Mutating a nanobody against a Prevotella DUF4286 protein

The target was a DUF4286 domain-containing protein from unclassified Prevotella.

Target sequence (possibly one domain of the protein): MILLNTSFHLDSVLRDEFLSWINDVYKPAISSSGNFSDFLFARILEEVGQGVDAYCFQCRSASESDAKDWRDNAGVKLMSSFARRFPERVVYFTTLMEIL

Starting nanobody sequence: QVQLQQSGGGLVQAGGSLRLSCAASGRTIFVPAIGWFRQAPGKEREFVGGIDKITGSTTYADSVRGRFTISRDDAKATVYLQMNSLKPEDTAVYYCATGRSSDYIDDPSRMTIWGQGTQVTVSS

Here is the predicted structure of the unmutated complex.
């Protein structure tokens, strides 16, 4: 079982706009692929920097190749649009993991 | 809001060494990675090497692997490119760059902030 984790760090002033984007754009996009299940969206409570909020979005895939294919195709396009929407004061990174 | 200031470079004989610096200023928490790129006259910009500032992991282009080393000084918000065993084909303008993610550190189209460039010339 594969875990796809995307971590987001953002200026806290962007919280409401970011949460709207997650609900209105990101969740529908990754759900529509049909490759993922068990979605989890959480705020990271550990401090990463003053005035910075951190979040993670996780989902499961039964196939490493399907998860990589989505990340490298539709996922790239989606995260590029995220970067254009929030061109400053945000960063993200994506990690593929195997659930042991 | 984030700026990258480059320093170092110059003229060196083949087999010599140079160290380039890339200093970040502004809210450096939003600098997730630094990539080094170079552009020779009449050629496309190409990836040289990069560092993920979260994990510390480094990646190098095959053409420089074993000769170039990337390091950092977090107190100075600075990344270094140590270039050893330089060859004439290393002659180029070198750029450091960052984007919104440590993903795709080797893709110049993903970079949103660029340093001003530093000329490196290797004579034979």
């Amino acid at each position: 079982m594969i875990l796809l984790n995307t971590s987001f760090h953002l200026d806290s002033v962007l919280r409401d706009e970011f949460l709207s984007w997650i609900n209105d754009v990101y969740k529908p996009a990754i759900s529509s692929s049909g490759n993922f299940s068990d979605f989890l969206f959480a705020r990271i409570l550990e401090e990463v920097g003053q005035g910075v909020d951190a979040y993670c979005f996780q989902c499961r895939s039964a196939s490493e190749s399907d998860a990589k294919d989505w990340r490298d195709n539709a996922g790239v396009k989606l995260m590029s649009s995220f970067a254009r929407r929030f061109p400053e004061r945000v960063v993200y990174f994506t990690t593929l993991m195997e659930i042991l | 809001q984030v700026q990258l200031q480059q320093s170092g470079g110059g003229l060196v004989q083949a087999g010599g060494s140079l160290r380039l610096s890339c200093a970040a200023s502004g809210r450096t928490i939003f600098v997730p990675a630094i990539g080094w790129f170079r552009q020779a006259p009449g050629k496309e910009r190409e990836f040289v090497g990069g560092i993920d500032k979260i994990t510390g992991s480094t990646t190098y282009a095959d053409s420089v692997r074993g000769r170039f080393t990337i390091s950092r000084d977090d107190a100075k918000a600075t990344v270094y490119l140590q270039m050893n065993s330089l060859k004439p084909e290393d002659t180029a303008v070198y750029y450091c760059a960052t984007g919104r993610s440590s993903d795709y550190i080797d893709d110049p189209s993903r970079m949103t902030i660029w340093g001003q460039g530093t000329q490196v010339t290797v004579s034979s």

All structures and binding effects here are computed predictions that would need confirming by experiment.

The first mutant of the nanobody combined p.Arg27Tyr in CDR1 with p.Asp103Leu in CDR3 and was, by the model, much less likely to bind than the start, which remained the working design. Arg27 had formed a salt bridge with target Asp11 and a hydrogen bond to the backbone of target Gln50. Asp103 had rested against target Phe93 and hydrogen-bonded to target Thr94, including its backbone. Tyrosine lacks the positive charge and leucine's side chain cannot hydrogen-bond, so either loss may have mattered, but no reliable complex was predicted.

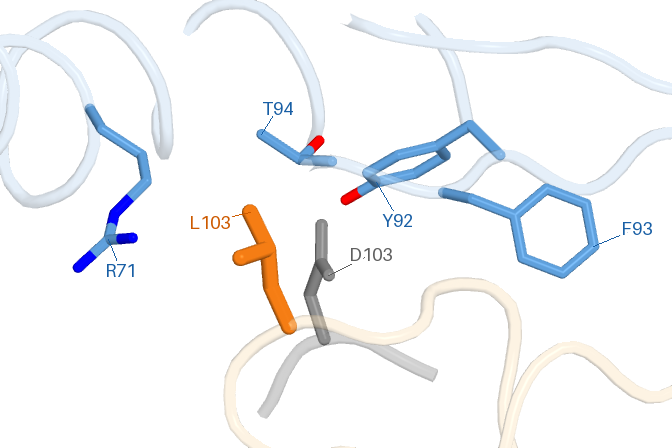
Binder p.Asp103Leu near target Phe93 and Thr94, with the old side chain gray, the new one orange and target residues blue. Only one of the repeated predictions is pictured each time, with dashes for its possible hydrogen bonds; the text goes by what most predictions agree on, which may be fewer bonds.

With p.Phe30Glu and p.Tyr104Ile, predicted binding became far less likely. Binder Phe30, in CDR1, had nestled among target Leu10, Asp11, Val52, Arg89, Val90 and Val91. Binder Tyr104, in CDR3, had touched target Val76 and hydrogen-bonded to the backbone of target Arg71. The mutant could not be placed with confidence, but glutamate seemed ill suited to a largely greasy patch beside an aspartate, and isoleucine lacks tyrosine's reach and hydroxyl.

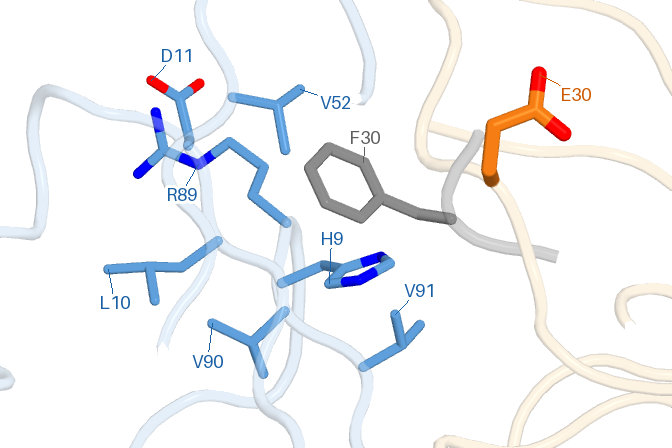
Binder p.Phe30Glu, overlaid on the earlier pose, among target Leu10, Asp11, Val52 and Val91.

Three CDR3 mutations, p.Asp103Phe, p.Tyr104Thr and p.Arg110Phe, left the nanobody much less likely to bind in the model, with no dependable pose. Binder Arg110 had only grazed target Val76 and Ser80, so the likelier cause was removing the side chains that had bonded to target Thr94 and Arg71.

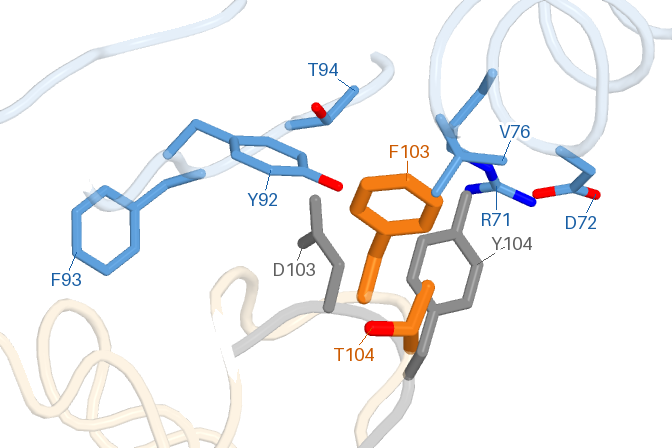
Binder p.Asp103Phe and p.Tyr104Thr beside target Arg71, Val76, Phe93 and Thr94.

Next came p.Arg27Pro, p.Phe30Val, p.Ser101Arg and p.Tyr104Gln, a set the model judged far less likely to bind. Binder Ser101 had lain against target Tyr92 and hydrogen-bonded to its backbone, a close fit that arginine may have crowded. The mutant also gave up a charge and both aromatic rings, and without a credible complex the effects could not be separated.

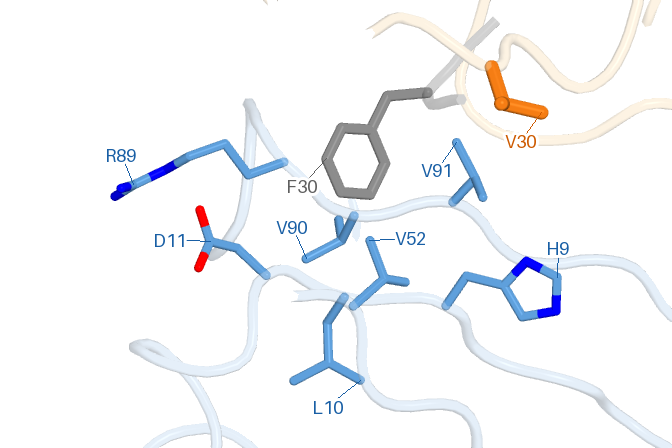
Binder p.Phe30Val, superimposed on the earlier pose, with target Leu10, Val52, Val90 and Val91.

The combination of p.Arg100Met, p.Ser101Tyr and p.Asp103Gln sharply lowered the modelled likelihood of binding. Binder Arg100 had leaned on target Ala83 while its main chain paired with that of Tyr92 in a target strand. Such pairing needs no particular side chain, but it does need a close approach, which a bulky tyrosine next door could have hindered. The new arrangement was uncertain.

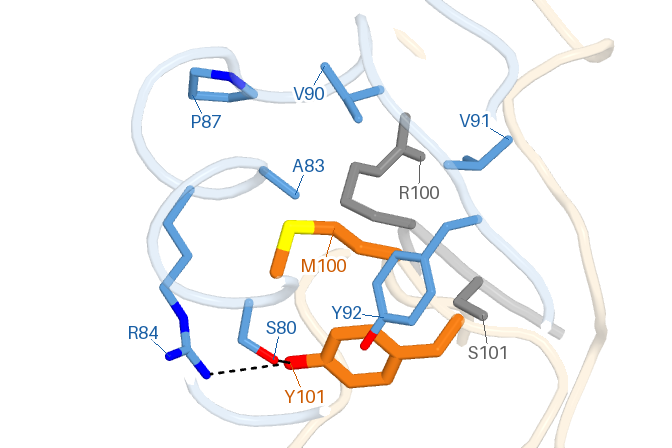
Binder p.Arg100Met and p.Ser101Tyr near target Ala83, Val91 and Tyr92.

A mutant carrying p.Arg27Gln, p.Asp103Leu and p.Arg110Ala was predicted to be much less likely to bind and had no convincing placement. Like the first mutant, it removed both the charge facing target Asp11 and the carboxylate facing target Thr94. Keeping binder position 27 polar was apparently not enough in this combination.

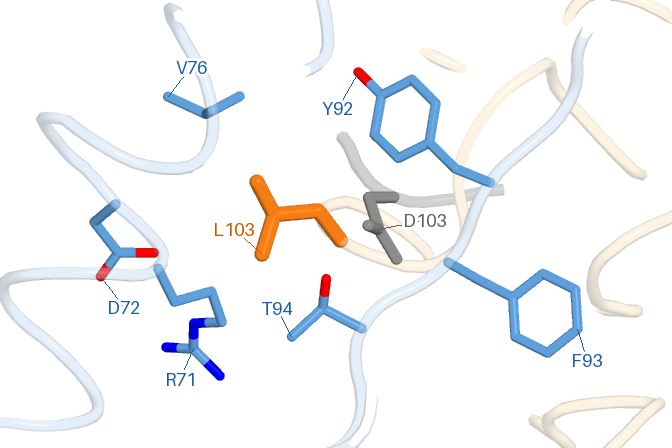
Binder p.Asp103Leu with target Tyr92, Phe93 and Thr94.

Pairing p.Arg100Trp with p.Ser101Met made binding less likely by the model, though the drop was smaller than the preceding ones. No trustworthy new contacts emerged. Methionine could not reproduce a serine hydroxyl's bond to the backbone of target Tyr92, and tryptophan may have been awkward beside target Ala83.

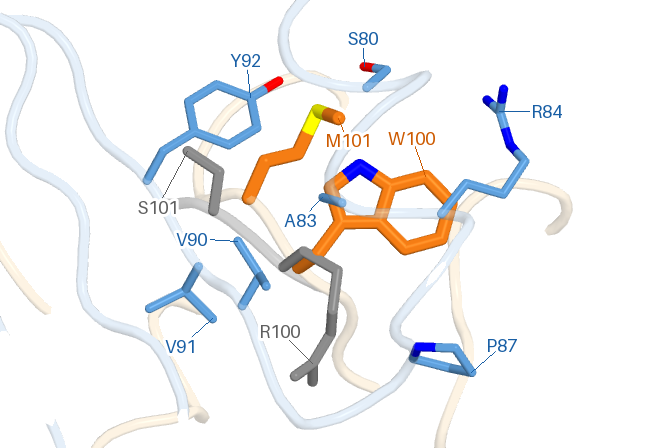
Binder p.Arg100Trp and p.Ser101Met beside target Ala83, Arg84 and Tyr92.

After p.Phe30Ala, p.Arg100Lys, p.Asp103Val and p.Tyr104Gln, the model found binding far less likely and settled on no clear pose. Lysine kept the charge at binder position 100, but alanine removed the ring that had covered target Leu10, Val52 and Val91. The side chains serving target Thr94 and Arg71 changed too, so both loops probably lost their hold.

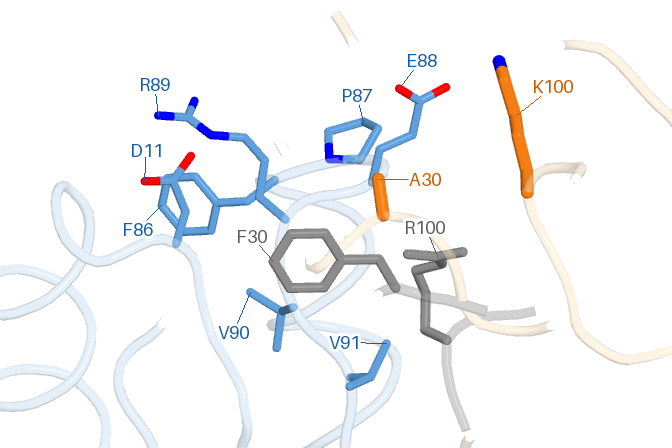
Binder p.Phe30Ala and p.Arg100Lys near target Asp11, Phe86, Arg89 and Val91.

The mutations p.Ile29Val, p.Lys53Trp and p.Arg110Tyr together gave a design much less likely to bind, according to the model. Binder Ile29 had only brushed target Val48, Val52 and Val91, binder Lys53 in CDR2 had no persistent partner, and binder Arg110 was peripheral. These faint contacts did not explain the loss, and there was no reliable new pose to consult.

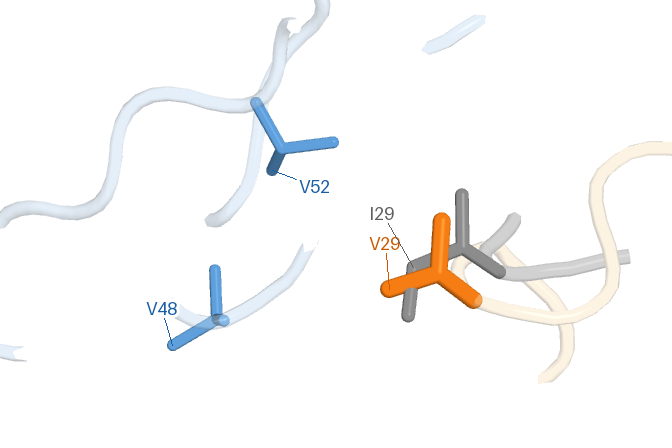
Binder p.Ile29Val next to target Val48 and Val52.

For p.Ile29Leu, p.Phe30Ala, p.Arg100Ile and p.Ser102Thr, the computed chance of binding fell steeply. Binder Ser102 had merely skimmed target Tyr92 and Phe93, so losing the binder's Phe30 ring was the more obvious suspect. Branched side chains at positions 100 and 102 might also have disturbed CDR3, but the geometry was unresolved.

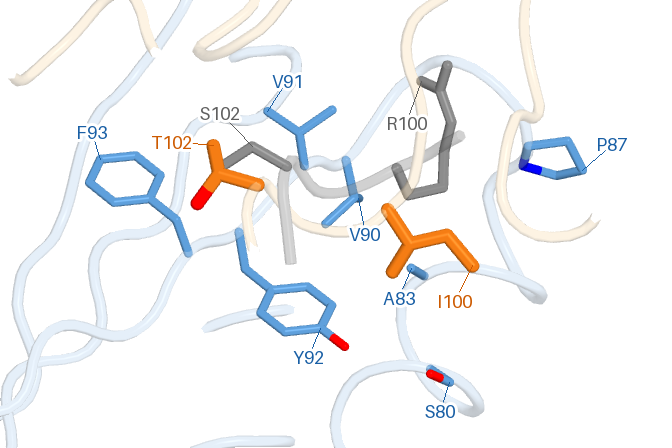
Binder p.Arg100Ile and p.Ser102Thr with target Ala83, Tyr92 and Phe93.

Another mutant brought together p.Arg27His, p.Ile29Gly and p.Tyr104Phe, and the model rated it far less likely to bind. With no firm pose, the reasons could only be inferred. Histidine, shorter and mostly neutral, was a poor substitute for arginine opposite target Asp11, and glycine may have loosened CDR1. Phenylalanine kept a ring for target Val76 but had no hydroxyl for the backbone of target Arg71.

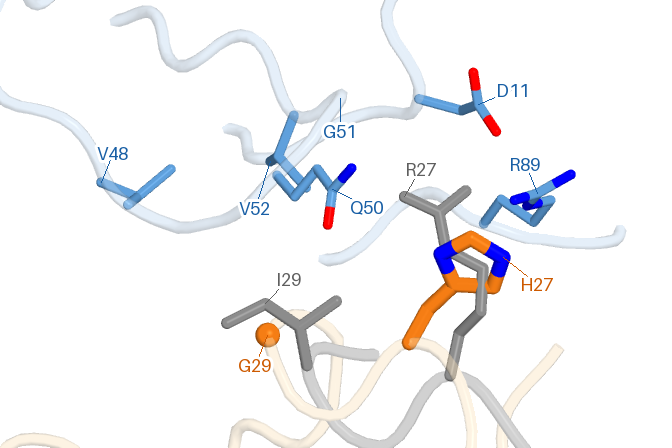
Binder p.Arg27His and p.Ile29Gly near target Asp11, Val48, Gln50 and Val52.

Introducing p.Asp103Pro and p.Tyr104Ile made predicted binding much less likely and left the complex ill defined. Neither new side chain could hydrogen-bond to target Thr94 or Arg71, and proline may also have distorted the loop. The starting sequence was still the working design.

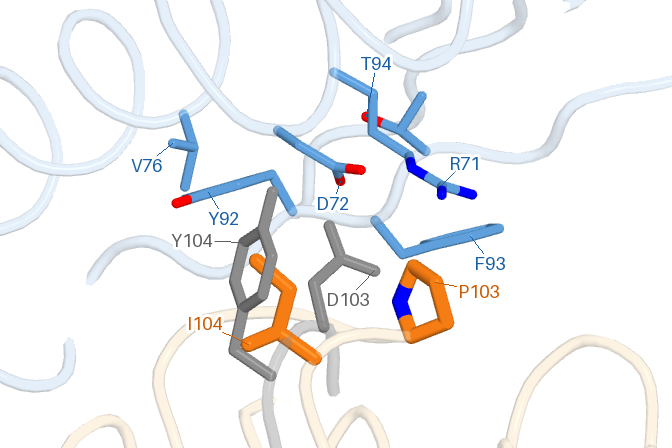
Binder p.Asp103Pro and p.Tyr104Ile beside target Arg71, Val76 and Thr94.

With p.Pro32Gln and p.Arg100Gln, the nanobody was much more likely to bind, by the model. Binder Pro32 had simply rested on target Val91, whereas Gln32 kept that contact and added a hydrogen bond to target His9. Binder Gln100 retained the packing against target Ala83 and the main-chain pairing with target Tyr92, and it gained hydrogen bonds to the target backbone at Ala83, Phe86 and Val90. Elsewhere, binder Arg27 lost its bond to target Gln50.

Glutamine's amide both donates and accepts hydrogen bonds, which plausibly suited this exposed backbone better than arginine, lysine or the hydrophobic residues tried earlier. Neither mutation was tested alone, so the credit belonged to the pair, and both entered the working design.

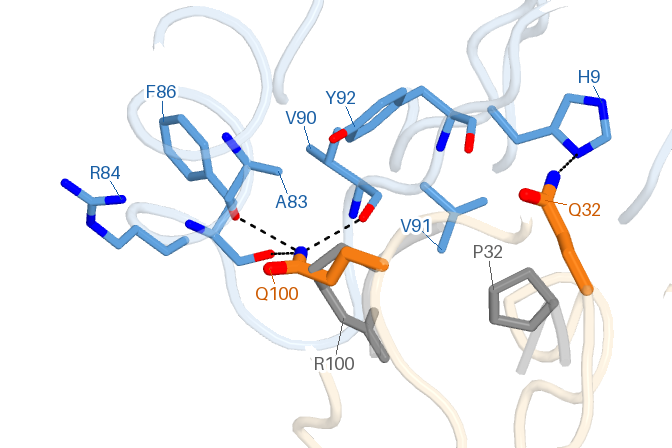
Binder p.Arg100Gln and p.Pro32Gln with target His9, Ala83, Phe86, Val90 and Tyr92.

On that background, p.Phe30Tyr, p.Ser109Arg and p.Arg110Met made modelled binding more likely. Binder Tyr30 kept most of phenylalanine's neighbours, including target Leu10, Val52 and Val91, while trading target Val90 for His9. It also hydrogen-bonded to target Asp11 and to the backbone of Asp11 and Arg89, suggesting that a hydroxyl could use the polar edge of this patch without sacrificing the ring.

Binder position 109 had no lasting contact before or after. Binder Met110 gave up the hydrogen bond to target Ser80 that arginine had made in the working design, leaving only light contacts, and binder Arg27 switched its backbone partner from target Gly51 to Gln50. Tyr30 offered the clearest explanation, though it was not isolated, and all three mutations were carried forward.

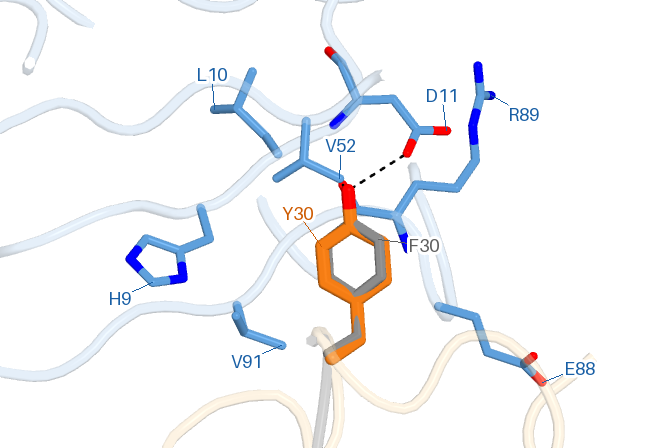
Binder p.Phe30Tyr among target His9, Leu10, Asp11, Arg89 and Val91.

The set p.Tyr30His, p.Gln32Asn, p.Asp103Tyr and p.Tyr104Asp came out far less likely to bind than the working design, and the model could not place it securely. The shorter side chains at binder positions 30 and 32 may have fallen short of target Asp11 and His9. Binder Tyr104 had by now also been hydrogen-bonding to target Asp72, which an aspartate would tend to repel.

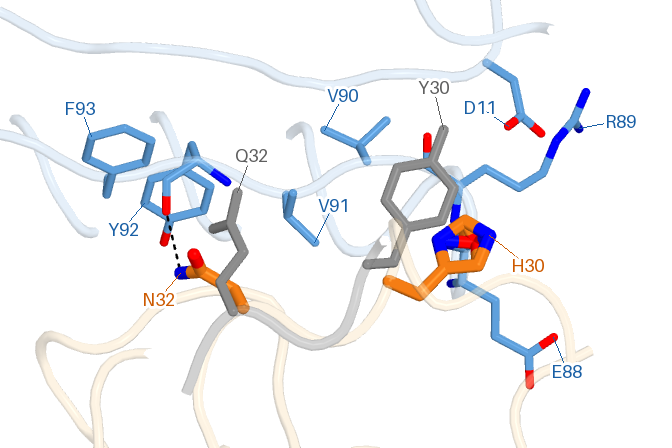
Binder p.Tyr30His and p.Gln32Asn near target Asp11, Arg89, Val91 and Phe93.

Combining p.Ile29Phe with the CDR2 mutations p.Asp52Asn, p.Lys53Thr and p.Ile54Arg gave a mutant the model considered more likely to bind. Where binder Ile29 had scarcely reached target Val48 and Val52, Phe29 lay against both and against target His9, as though the larger ring filled spare room. Binder Arg54 touched target Phe93 as isoleucine had, and binder positions 52 and 53 still had no regular partner.

The surroundings shifted too. Binder Val2 gained contact with target Glu88, binder Arg27 bonded to the backbone of target Glu88 instead of Gln50, and binder Tyr30 left target His9 and Val52 for Val90. The gain could not be assigned to Phe29 alone, and all four mutations joined the working design.

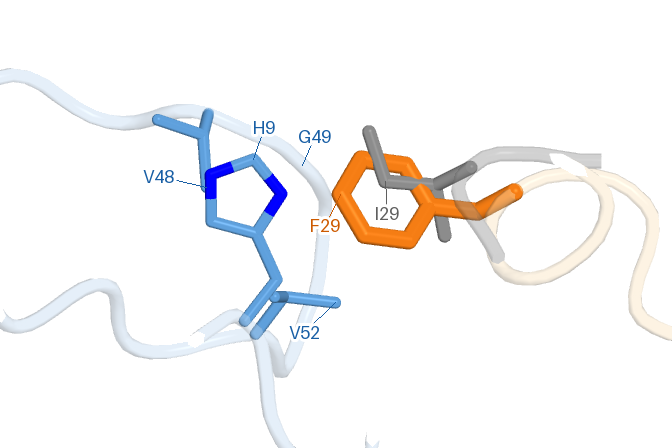
Binder p.Ile29Phe beside target His9, Val48 and Val52.

When p.Arg54Val, p.Ser102Asn, p.Asp103Glu and p.Tyr104Gly were introduced, binding became much less likely in the model. Here the new contacts could be read. Binder Gly104 lost tyrosine's interactions with target Arg71, Asp72 and Val76, and binder Val54 no longer held target Phe93. Binder Glu103 preserved the hydrogen bonds to target Thr94 but not the packing against it or Phe93. Binder Asn102 stayed as marginal as serine, while binder Gln32 lost its bond to target His9. Keeping the bonds to target Thr94 was apparently insufficient once the surrounding contacts had gone.

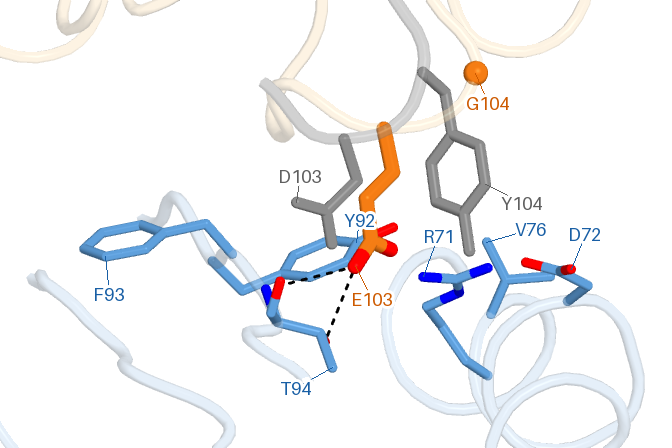
Binder p.Asp103Glu and p.Tyr104Gly with target Arg71, Asp72, Val76, Phe93 and Thr94.

A mutant with p.Phe29Val, p.Tyr30Trp, p.Met110His and p.Ile113Asn was far less likely to bind, by the model, and yielded no dependable complex. Valine probably reached less of the target's Val48 and Val52 surface, and tryptophan, although aromatic, lacked tyrosine's hydroxyl and shape. Binder Met110 and Ile113, which had been lying against target Val76 and Glu88 respectively, may also have been missed.

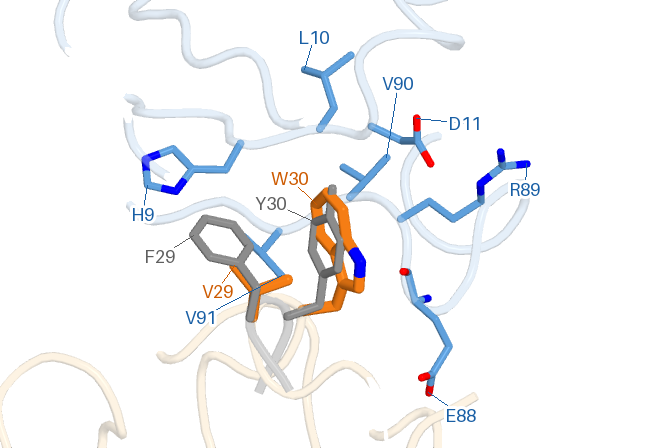
Binder p.Tyr30Trp and p.Phe29Val near target His9, Asp11, Arg89 and Val91.

The pair p.Phe29Gly and p.Ser102Phe greatly reduced the predicted likelihood of binding, so the working design stood. Glycine removed the ring that had met target His9, Val48 and Val52, while phenylalanine may have been too bulky where serine had sat lightly beside target Tyr92 and Phe93. The pose was too uncertain to distinguish these possibilities.

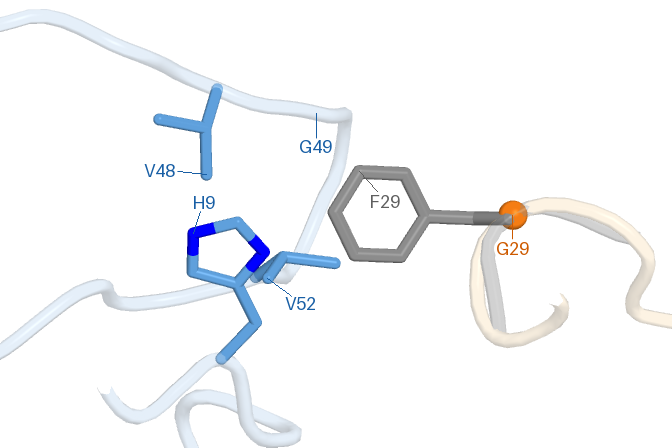
Binder p.Phe29Gly, overlaid on the earlier pose, with target His9, Val48 and Val52.

The best design overall carried p.Ile29Phe, p.Phe30Tyr, p.Pro32Gln, p.Asp52Asn, p.Lys53Thr, p.Ile54Arg, p.Arg100Gln, p.Ser109Arg and p.Arg110Met. By the model, it was much more likely to bind than the start, and its interface was predicted with confidence.

Final nanobody sequence: QVQLQQSGGGLVQAGGSLRLSCAASGRTFYVQAIGWFRQAPGKEREFVGGINTRTGSTTYADSVRGRFTISRDDAKATVYLQMNSLKPEDTAVYYCATGQSSDYIDDPRMMTIWGQGTQVTVSS

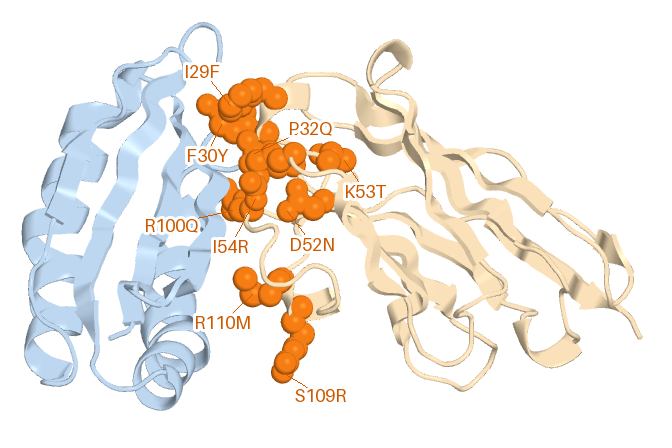
The whole final complex, with the target pale blue, the binder pale orange and side chains that differ from the start as orange spheres.

In CDR1, the predictions favored aromatic packing supported by polar contacts. That meant binder Phe29 against target His9, Val48 and Val52, and binder Tyr30 against target Leu10, Val90 and Val91, with hydrogen bonds to target Asp11 and Arg89. Binder Arg27 supplied a positive charge for target Asp11, and binder Gln32 an amide for target His9.

In CDR3, they favored side chains able to bond to the target's backbone: Gln100 for target Ala83, Arg84, Phe86 and Val90, a small Ser101 for target Tyr92, a short acidic Asp103 for target Thr94, and Tyr104 for target Arg71, with further contacts to target Asp72 and Val76. Around the edge, binder Arg54 met target Phe93, binder Met110 met target Val76, the main chain of binder Arg109 bonded to target Arg84, and binder Gln1, Val2 and Ile113 gathered at target Glu88.

The predictions disfavored mutants that shrank binder positions 29 or 30, put bulk at 101 or 102, or replaced Arg27, Asp103 or Tyr104, even conservatively. Every mutant had several changes, so these were patterns rather than isolated effects. The combinations that the model preferred kept the central contacts and added hydrogen bonds or packing beside them.